Reshaping a minibinder for a SUKH superfamily protein

A glutamine, perched on a short loop between two strands, marks the binding site on this SUKH superfamily protein from Undibacterium. Around it lie aromatic residues, an acidic helical stretch and the end of the chain. Every structure and outcome here is computed, and none is measured.

Target sequence: MHADFKKWLIQAGICKENEIKGVAEAEIKSLEATFSVTLPGSYKDFLRQCGVSAGVFCQDVDFFYDEIVRLKDDFTDALDEWNKTFRPPEKAFVFSAYQGGSYHYFVCDGNDNPPIYVFYEENLEPVIVAAEFIEYMKKYISAHQGQRGQV

Starting binder, 87 residues: GRVRMRRLKLKVEGATIVAVTRGDETKIYVEADNAETMKRVAEKVRKVLGIKEEPKYYVAAYPQHLKKVEGKFIVKNVDVEKLRELQ

Computed backbone of the complex, before any changes:
Amino acid sequence: MHADFKKWLIQAGICKENEIKGVAEAEIKSLEATFSVTLPGSYKDFLRQCGVSAGVFCQDVDFFYDEIVRLKDDFTDALDEWNKTFRPPEKAFVFSAYQGGSYHYFVCDGNDNPPIYVFYEENLEPVIVAAEFIEYMKKYISAHQGQRGQV
Amino acid sequence: GRVRMRRLKLKVEGATIVAVTRGDETKIYVEADNAETMKRVAEKVRKVLGIKEEPKYYVAAYPQHLKKVEGKFIVKNVDVEKLRELQ
Repeated sequence: MHADFKKWLIQAGICKENEIKGVAEAEIKSLEATFSVTLPGSYKDFLRQCGVSAGVFCQDVDFFYDEIVRLKDDFTDALDEWNKTFRPPEKAFVFSAYQGGSYHYFVCDGNDNPPIYVFYEENLEPVIVAAEFIEYMKKYISAHQGQRGQV
Repeated sequence: GRVRMRRLKLKVEGATIVAVTRGDETKIYVEADNAETMKRVAEKVRKVLGIKEEPKYYVAAYPQHLKKVEGKFIVKNVDVEKLRELQ
């Protein structure tokens, strides 16, 4: 099964095709080298299809290629500031953050479609919010359904 | 050295302002239950920080299913502490 995130965004009425831009393969490999991980195939599919931009999709979070390289460091800074003892596994990859107040990640452990963890400021431990990255993306796309305009 | 992320969260006149700074770039989010409140507070943010650009407006659809309205600024070299003047 192959997830077509670009098609889903268009069919949900969130984006026009010309608003959706993917990350080049060389940049994906550079990201894997930077973090010393092999990214899940489902997440790399997202990056290839939509990882640079997707119109109004996920504009309330850090989610896209020019934002994600800093998020693991941001998460560490937040955990320190919040006086938390939790630390993510070494192979954790933080792919989204809600305005510095929560951090969304998966563990790069060979699972092509991994569970998604979120650490919220008010909590001591992360929670699993989706069993699979693709399921997580379907939830986000569904939440944005019909959200095209500016107010 | 590495530049730490800094975050400021304020409540002003029925809106929430969050400013997230890393290095010389600040992302400022203004979120409210309705467009009128969000736009009014975003204009106060623009004025107090000297921002010339209009905010990007969007509807938040974060998993908590809040039907809030948000404006976002991405700006450089602003004095974020001036936001406290709006309290």

Each mutant is built on, and compared with, the best design so far, called the current lead. Swaps are always in the binder, and target residues are marked as such.

1. Problem: The swaps are Y to K at position 29, M to W at 38 and V to H at 59. Strand residues Y29 and V59 rest against target Q99 and Q147 respectively, while helical M38 has no stable partner. Before this mutant goes on the order sheet, is it predicted to hurt binding? Solution: Yes, badly. K29 keeps target Q99 and hydrogen-bonds to target Y98, but H59 only grazes its partner, the binder shifts, and M5 and E70 lose hydrogen bonds. No single swap can be blamed.

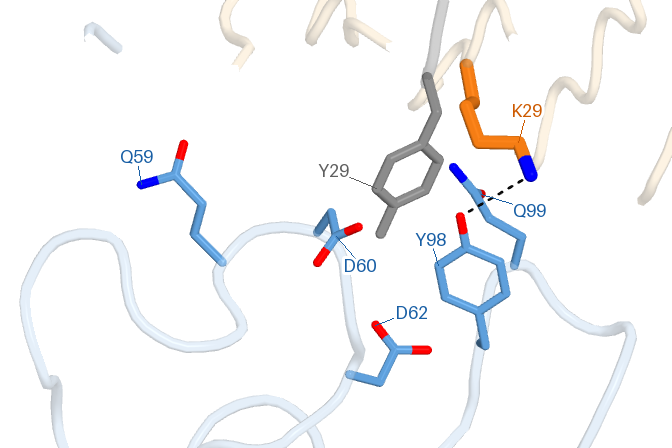
Y to K at position 29 near target D60, Y98 and Q99, with the old side chain gray, the new one orange and target residues blue. Throughout, dashed lines are the polar contacts of just the one model drawn; the discussion ignores those that don't recur across predictions.

2. Problem: Take R to L at position 22 and A to L at 61. R22, on a strand, pairs with target D74 but lies against the like-charged target R70. Loop residue A61 touches target A143 and H144. Is the predicted tag better, worse or tie? Solution: Tie. The leucines keep target R70 and H144 respectively. Shedding a repulsion may offset the lost salt bridge.

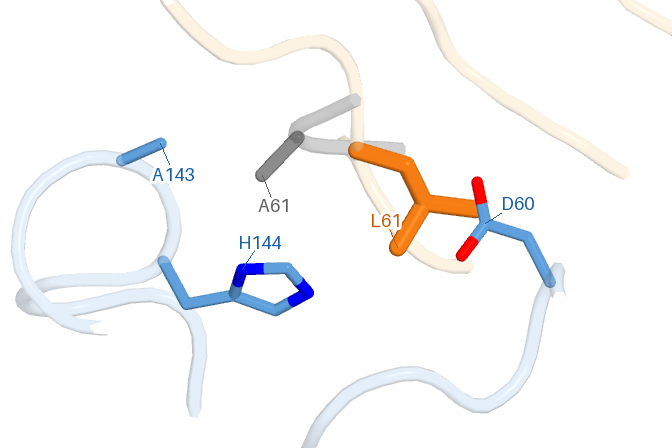
A to L at position 61, with target D60, A143 and H144.

3. Problem: Evaluate K to V at position 27 with E to A at 31. On their shared strand, K27 forms salt bridges with target D62 and E67 near target R70, and E31 hydrogen-bonds to target Y98. Solution: The mutant probably matches the current lead. Neither new residue holds the target, so these polar links seem dispensable here, perhaps because water competes for them.

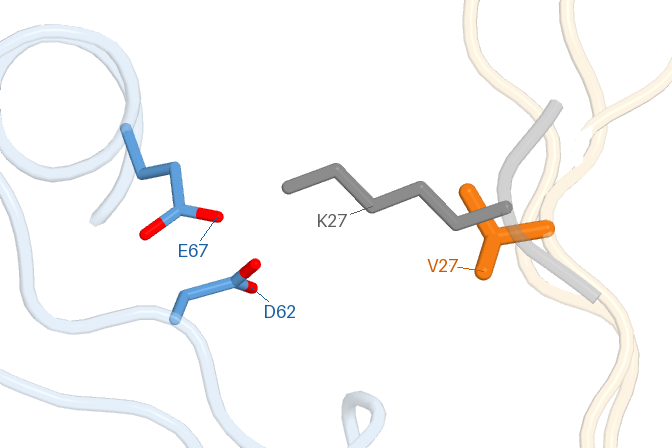
K to V at position 27, with target D62 and E67.

4. Problem: What do R to N at position 2 and R to K at 4 do to the strength of the complex? Both loop arginines pair with target D77, and R2 also touches target D73. Solution: Nothing notable is predicted. N2 lets go, and K4 touches target D77 without a salt bridge. Charge pairs so near a chain end may be too mobile to add much.

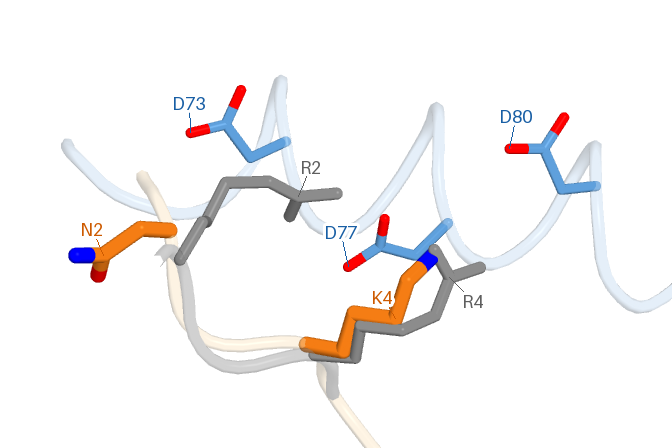
R to N at position 2 and R to K at 4, with target D73, D77 and D80.

5. Problem: Y to K at position 29 comes with A to G at 61. Y29 leans on target Q99, and A61 on target A143 and H144. Should we expect binding to suffer? Solution: Yes, the prediction is worse. Both new residues bond to target D60, but G61 gives up the helix contacts and E70 loses its hydrogen bond to target Q99. The new polar links may not repay the loss of a ring and a methyl group.

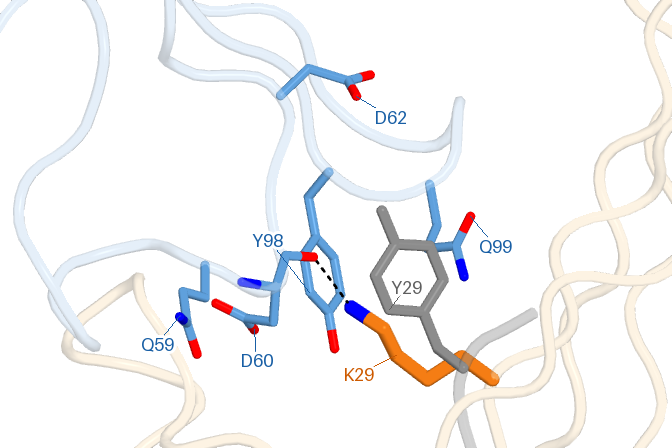
Y to K at position 29, with target Q59, D60, D62, Y98 and Q99.

6. Problem: Tag V to I at position 59 plus K to R at 67 as better, worse or tie. V59 meets target Q147, while strand residue K67 has no regular partner. Solution: Better, by prediction, and this becomes the current lead. I59 reaches target Q150 as well as Q147, and R67 stays unengaged. Isoleucine's extra carbon plausibly improves the fit while still suiting a strand, though the swaps are not separated.

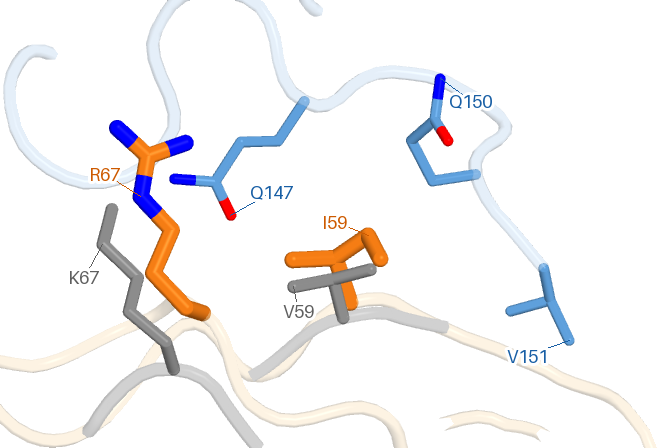
V to I at position 59 and K to R at 67, with target Q147, Q150 and V151.

7. Problem: How do Y to R at position 29 and K to E at 39 compare with the current lead? Y29 lies against target D60 and Q99, and helical K39 brushes target V151. Solution: The mutant probably underperforms it by a wide margin. R29 hydrogen-bonds to target Q99 and E39 pairs with target R148, but the binder shifts, pulling M5, Y58 and I59 off partners. A flexible cation at 29 may seat the binder less well than a ring.

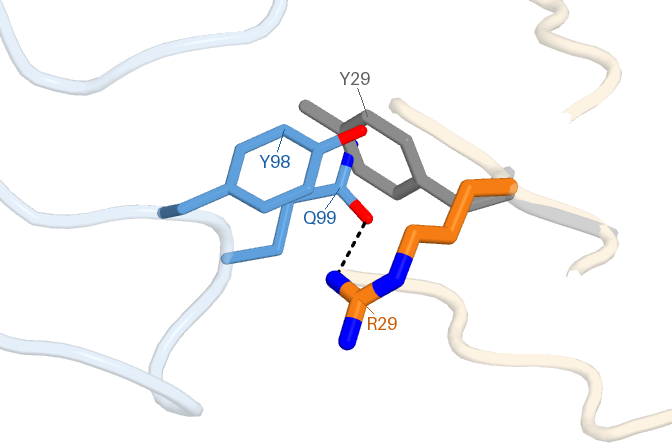
Y to R at position 29 near target Y98 and Q99, with the old binder laid onto the new pose.

8. Problem: How does the complex respond to R to A at position 6 and E to D at 70? R6 makes no lasting contact. E70, on a strand, hydrogen-bonds to target Q99 beside the like-charged target D60. Solution: Its computed strength hardly changes. The shorter acid keeps the same contacts, which may be why. Y62 loses hydrogen bonds to target D60 and S102 and gains one to target S96.

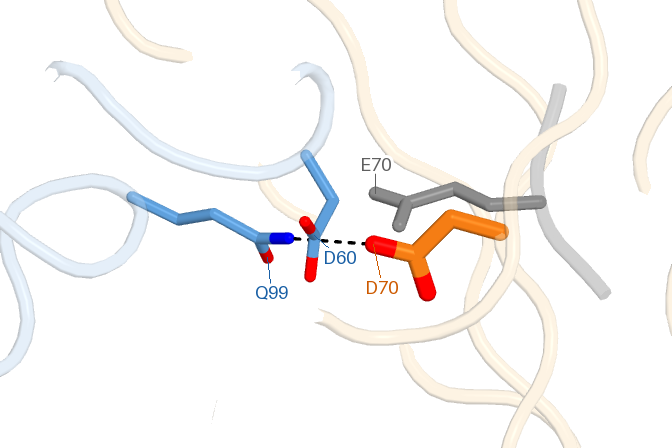
E to D at position 70, with target D60 and Q99.

9. Problem: Consider K to G at position 27 and Y to N at 62. K27 pairs with target D62 and E67. Loop residue Y62 nestles among target V61, Y98, H104 and Y140, hydrogen-bonding to target D60 and S102. Is this predicted to hurt binding? Solution: Yes. G27 loses both salt bridges, and N62 retains only target Y98. Since valine is tolerated at 27, the missing ring is the likelier cause, though glycine may also loosen the strand.

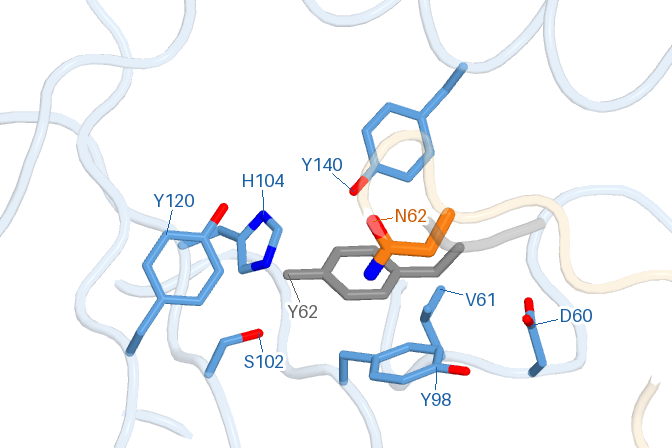
Y to N at position 62, with target V61, Y98, S102, H104 and Y140.

10. Problem: The swaps are E to R at position 25, Y to W at 29 and I to R at 59. E25 skims target R70, Y29 touches target D60 and Q99, and I59 touches target Q147 and Q150. Better, worse or tie? Solution: A predicted tie. R25 is free, W29 keeps target Q99, and R59 keeps target Q147 while hydrogen-bonding to the backbone of target Q150. Tryptophan's flat face may stand in for tyrosine's, and arginine's long stem for isoleucine.

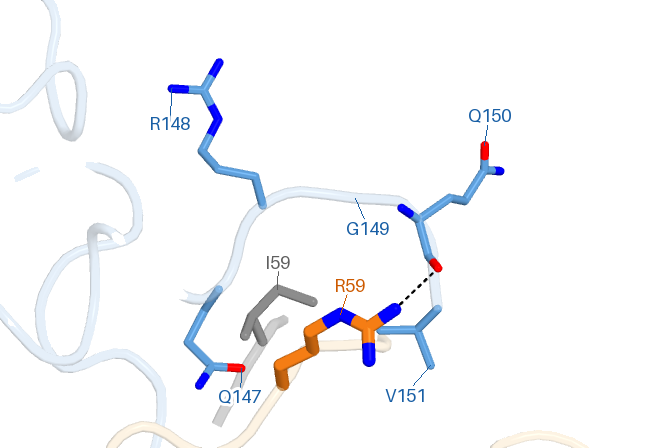
I to R at position 59, with target Q147, G149, Q150 and V151.

11. Problem: Evaluate Y to F at position 57 with K to A at 72, both on strands. Y57 rests against target V151, and K72 hydrogen-bonds to the backbone of target Q59. Solution: This probably falls short of the current lead. F57 keeps its contact, whereas A72 has none, and Y62 drops two hydrogen bonds. Losing the lysine's bond is a plausible cause, but the missing hydroxyl could also matter.

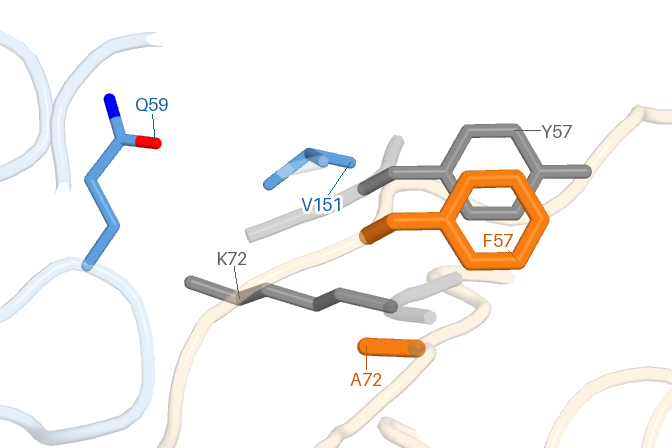
Y to F at position 57 and K to A at 72, with target Q59 and V151.

12. Problem: What do R to N at position 6, R to Q at 7 and R to Q at 22 do to the complex? R6 is unengaged. Strand residue R7 bonds to the backbone of target Q99, touches target G100 and pairs with target E121. R22 pairs with target D62 and D74. Solution: They are predicted to weaken it greatly. Q7 keeps only the backbone bond, and Q22 only a contact with target R70. Earlier swaps at 6 and 22 are tolerated, so suspicion falls on R7, or on removing three positive charges near an acidic surface.

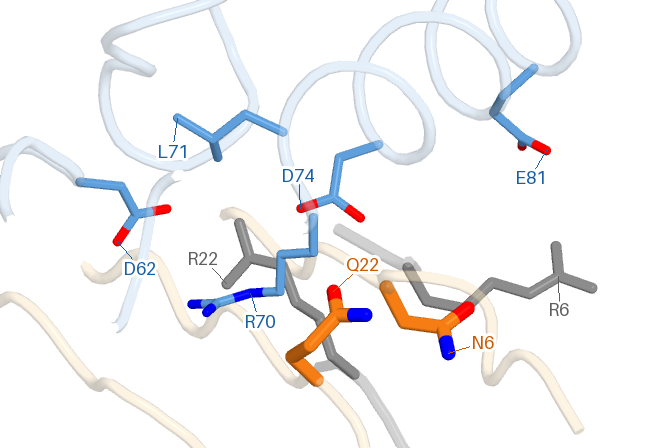
R to Q at position 22 and R to N at 6, with target D62, R70, D74 and E81.

13. Problem: Y to A at position 58 comes with A to N at 61. Strand residue Y58 covers target V56 and Q59, while A61 touches target C58, Y140 and H144 and bonds through its backbone to target D60. Would binding be expected to suffer? Solution: Yes, it is predicted to. N61 adds hydrogen bonds to target A143 and Q147 but leaves target C58 and Y140, and A58 hardly reaches the target. The lost packing probably outweighs the new bonds.

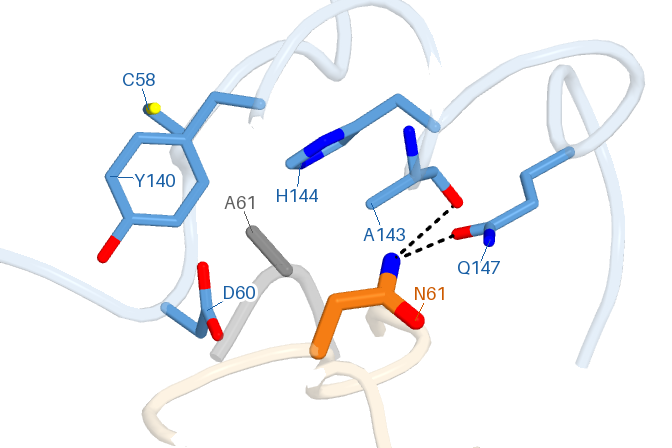
A to N at position 61, with target D60, Y140, A143, H144 and Q147.

14. Problem: Tag the mutant with N to D at position 34, R to G at 67 and I to E at 74. N34 is in a loop, the others are on a strand, and none holds the target. Solution: Better in the model, so it becomes the current lead. The new residues make no firm contacts either. I59 gains target G149 and E70 moves away from target D60, but the contacts do not really explain the gain.

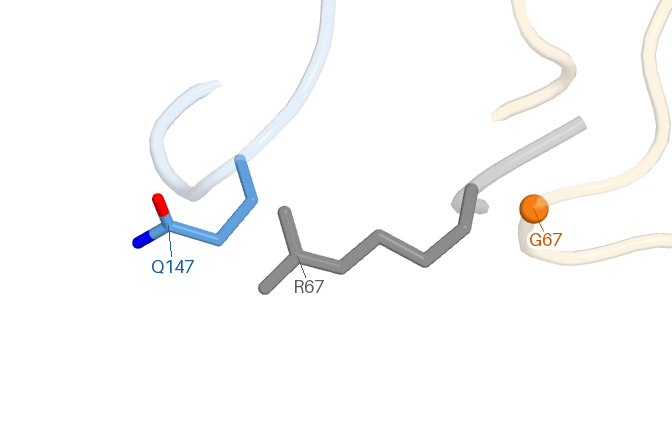
R to G at position 67, with target Q147.

15. Problem: Weigh M to R at position 5 and G to A at 71 against the current lead. Loop residue M5 touches target D74 and A78 and bonds through its backbone to target D77. G71, on a strand, has no partner. Solution: The mutant probably outperforms the current lead, and replaces it. R5 keeps those contacts, pairs with target E81, and hydrogen-bonds to target Y103 and the backbone of target G100. Arginine seems to link the acidic helix to the central loop, although A71, still without a partner, may help by steadying its strand.

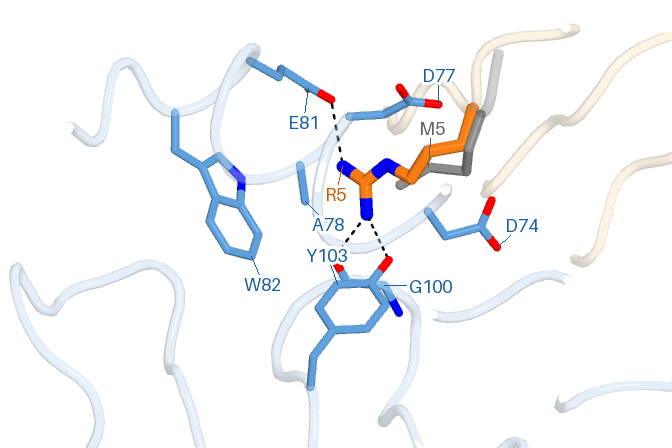
M to R at position 5, with target D74, D77, A78, E81, G100 and Y103.

16. Problem: What do V to I at position 3, K to A at 27 and M to Y at 38 do to binding? V3 and M38 just brush target D77 and V151 respectively, and K27 pairs with target D62 and E67. Solution: Predicted binding weakens sharply. I3 changes little, A27 and Y38 hold nothing, and helical A35 and K39 lose target V151. A bulky ring at 38 may disturb the binder's helix, which would also fit mutant 1.

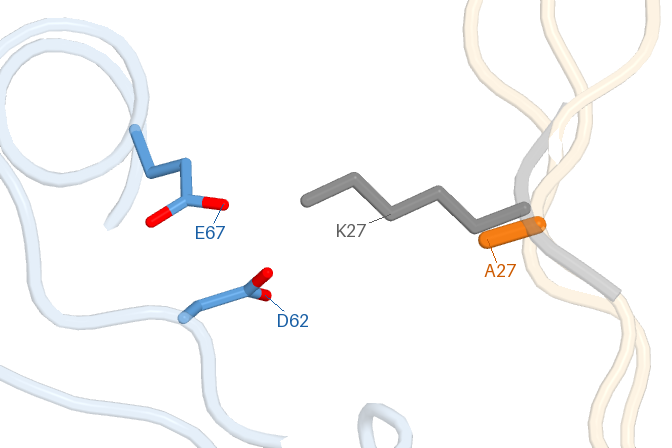
K to A at position 27, with target D62 and E67.

17. Problem: The swaps are R to M at position 7, A to L at 60 and A to E at 61. R7 engages target Q99, G100 and E121, A60 grazes target D60 and Q147, and A61 meets target D60, Y140, A143 and H144. Is binding predicted to suffer? Solution: Yes, severely. M7 trades all three partners for a backbone bond to target E81, L60 makes only glancing contact, and E61 loses target D60 and Y140. Y62 also sheds three hydrogen bonds. Removing R7 and adding an acid near target D60 could both contribute.

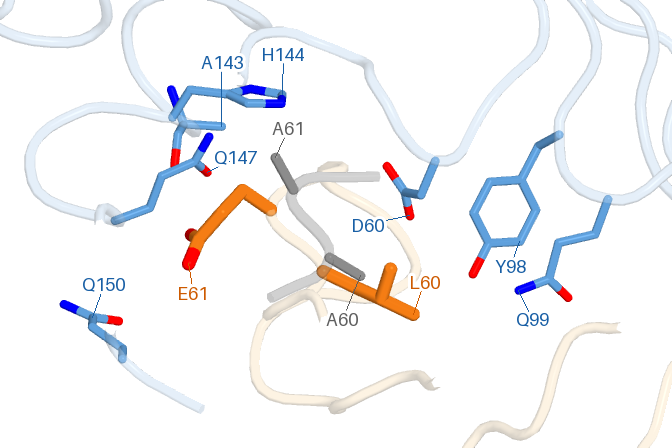
A to E at position 61 and A to L at 60, with target D60, Y98, A143 and H144.

18. Problem: Take R to S at position 4, R to K at 5 and V to L at 69. R4 pairs with target D77 and D80, R5 links target E81, G100 and Y103, and strand residue V69 touches target V151. Better, worse or tie? Solution: The prediction is a tie. L69 keeps its contact, but S4 lets go and K5 only skims target E81. R6 moves onto target D77, A78 and E81, perhaps compensating, so arginine at 5 itself is not essential.

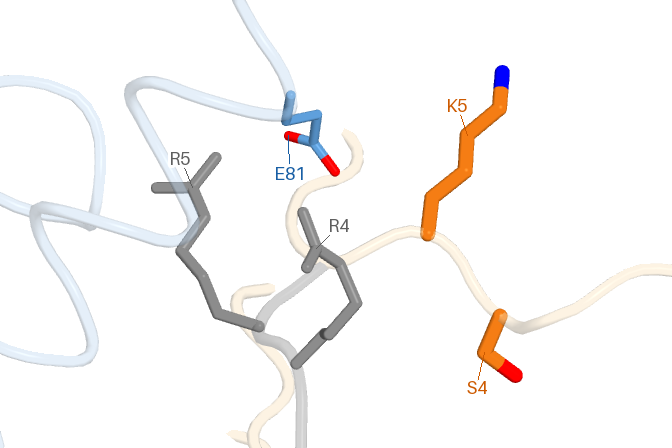
R to K at position 5 and R to S at 4 near target E81, with the old binder laid onto the new pose.

Mutant 15 is the best overall, predicted to bind far better than the start, with a confidently modelled interface. It carries forward R5, D34, I59, G67, A71 and E74.

Final sequence: GRVRRRRLKLKVEGATIVAVTRGDETKIYVEADDAETMKRVAEKVRKVLGIKEEPKYYIAAYPQHLGKVEAKFEVKNVDVEKLRELQ

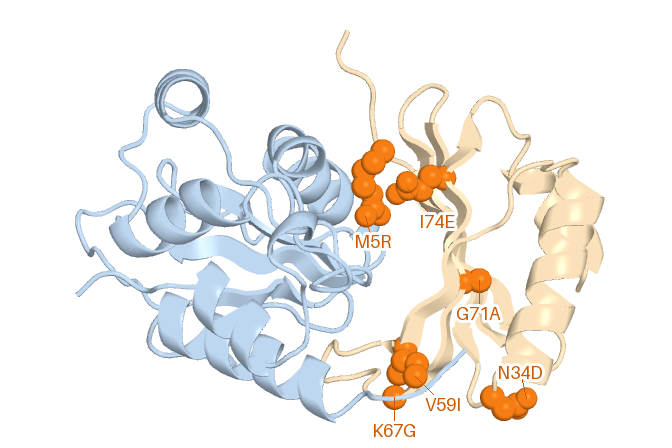
The whole final complex, with the target pale blue, the binder pale orange and side chains that differ from the start as orange spheres.

What does this target want from a binder? Because swaps come in groups, each preference is an inference. The predictions favor arginine at binder position 7, reaching target Q99 and E121, and another at 5 or nearby for the acidic helix around target D77 and E81. They favor aromatic rings at 29 against target Q99, at 58 against target Q59, and at 62 among target V61, Y98 and H104. Isoleucine suits 59 beside target Q147, a nonpolar residue suits 61 beside target H144, and Y57 and K72 are best kept together.

The salt bridges from binder positions 2, 4, 22 and 27 look negotiable, at least in some combinations. The predictions disfavor lysine or arginine at 29, bulky rings at 38, glycine, asparagine or glutamate at 61, and more generally giving up close packing for extra polar contacts.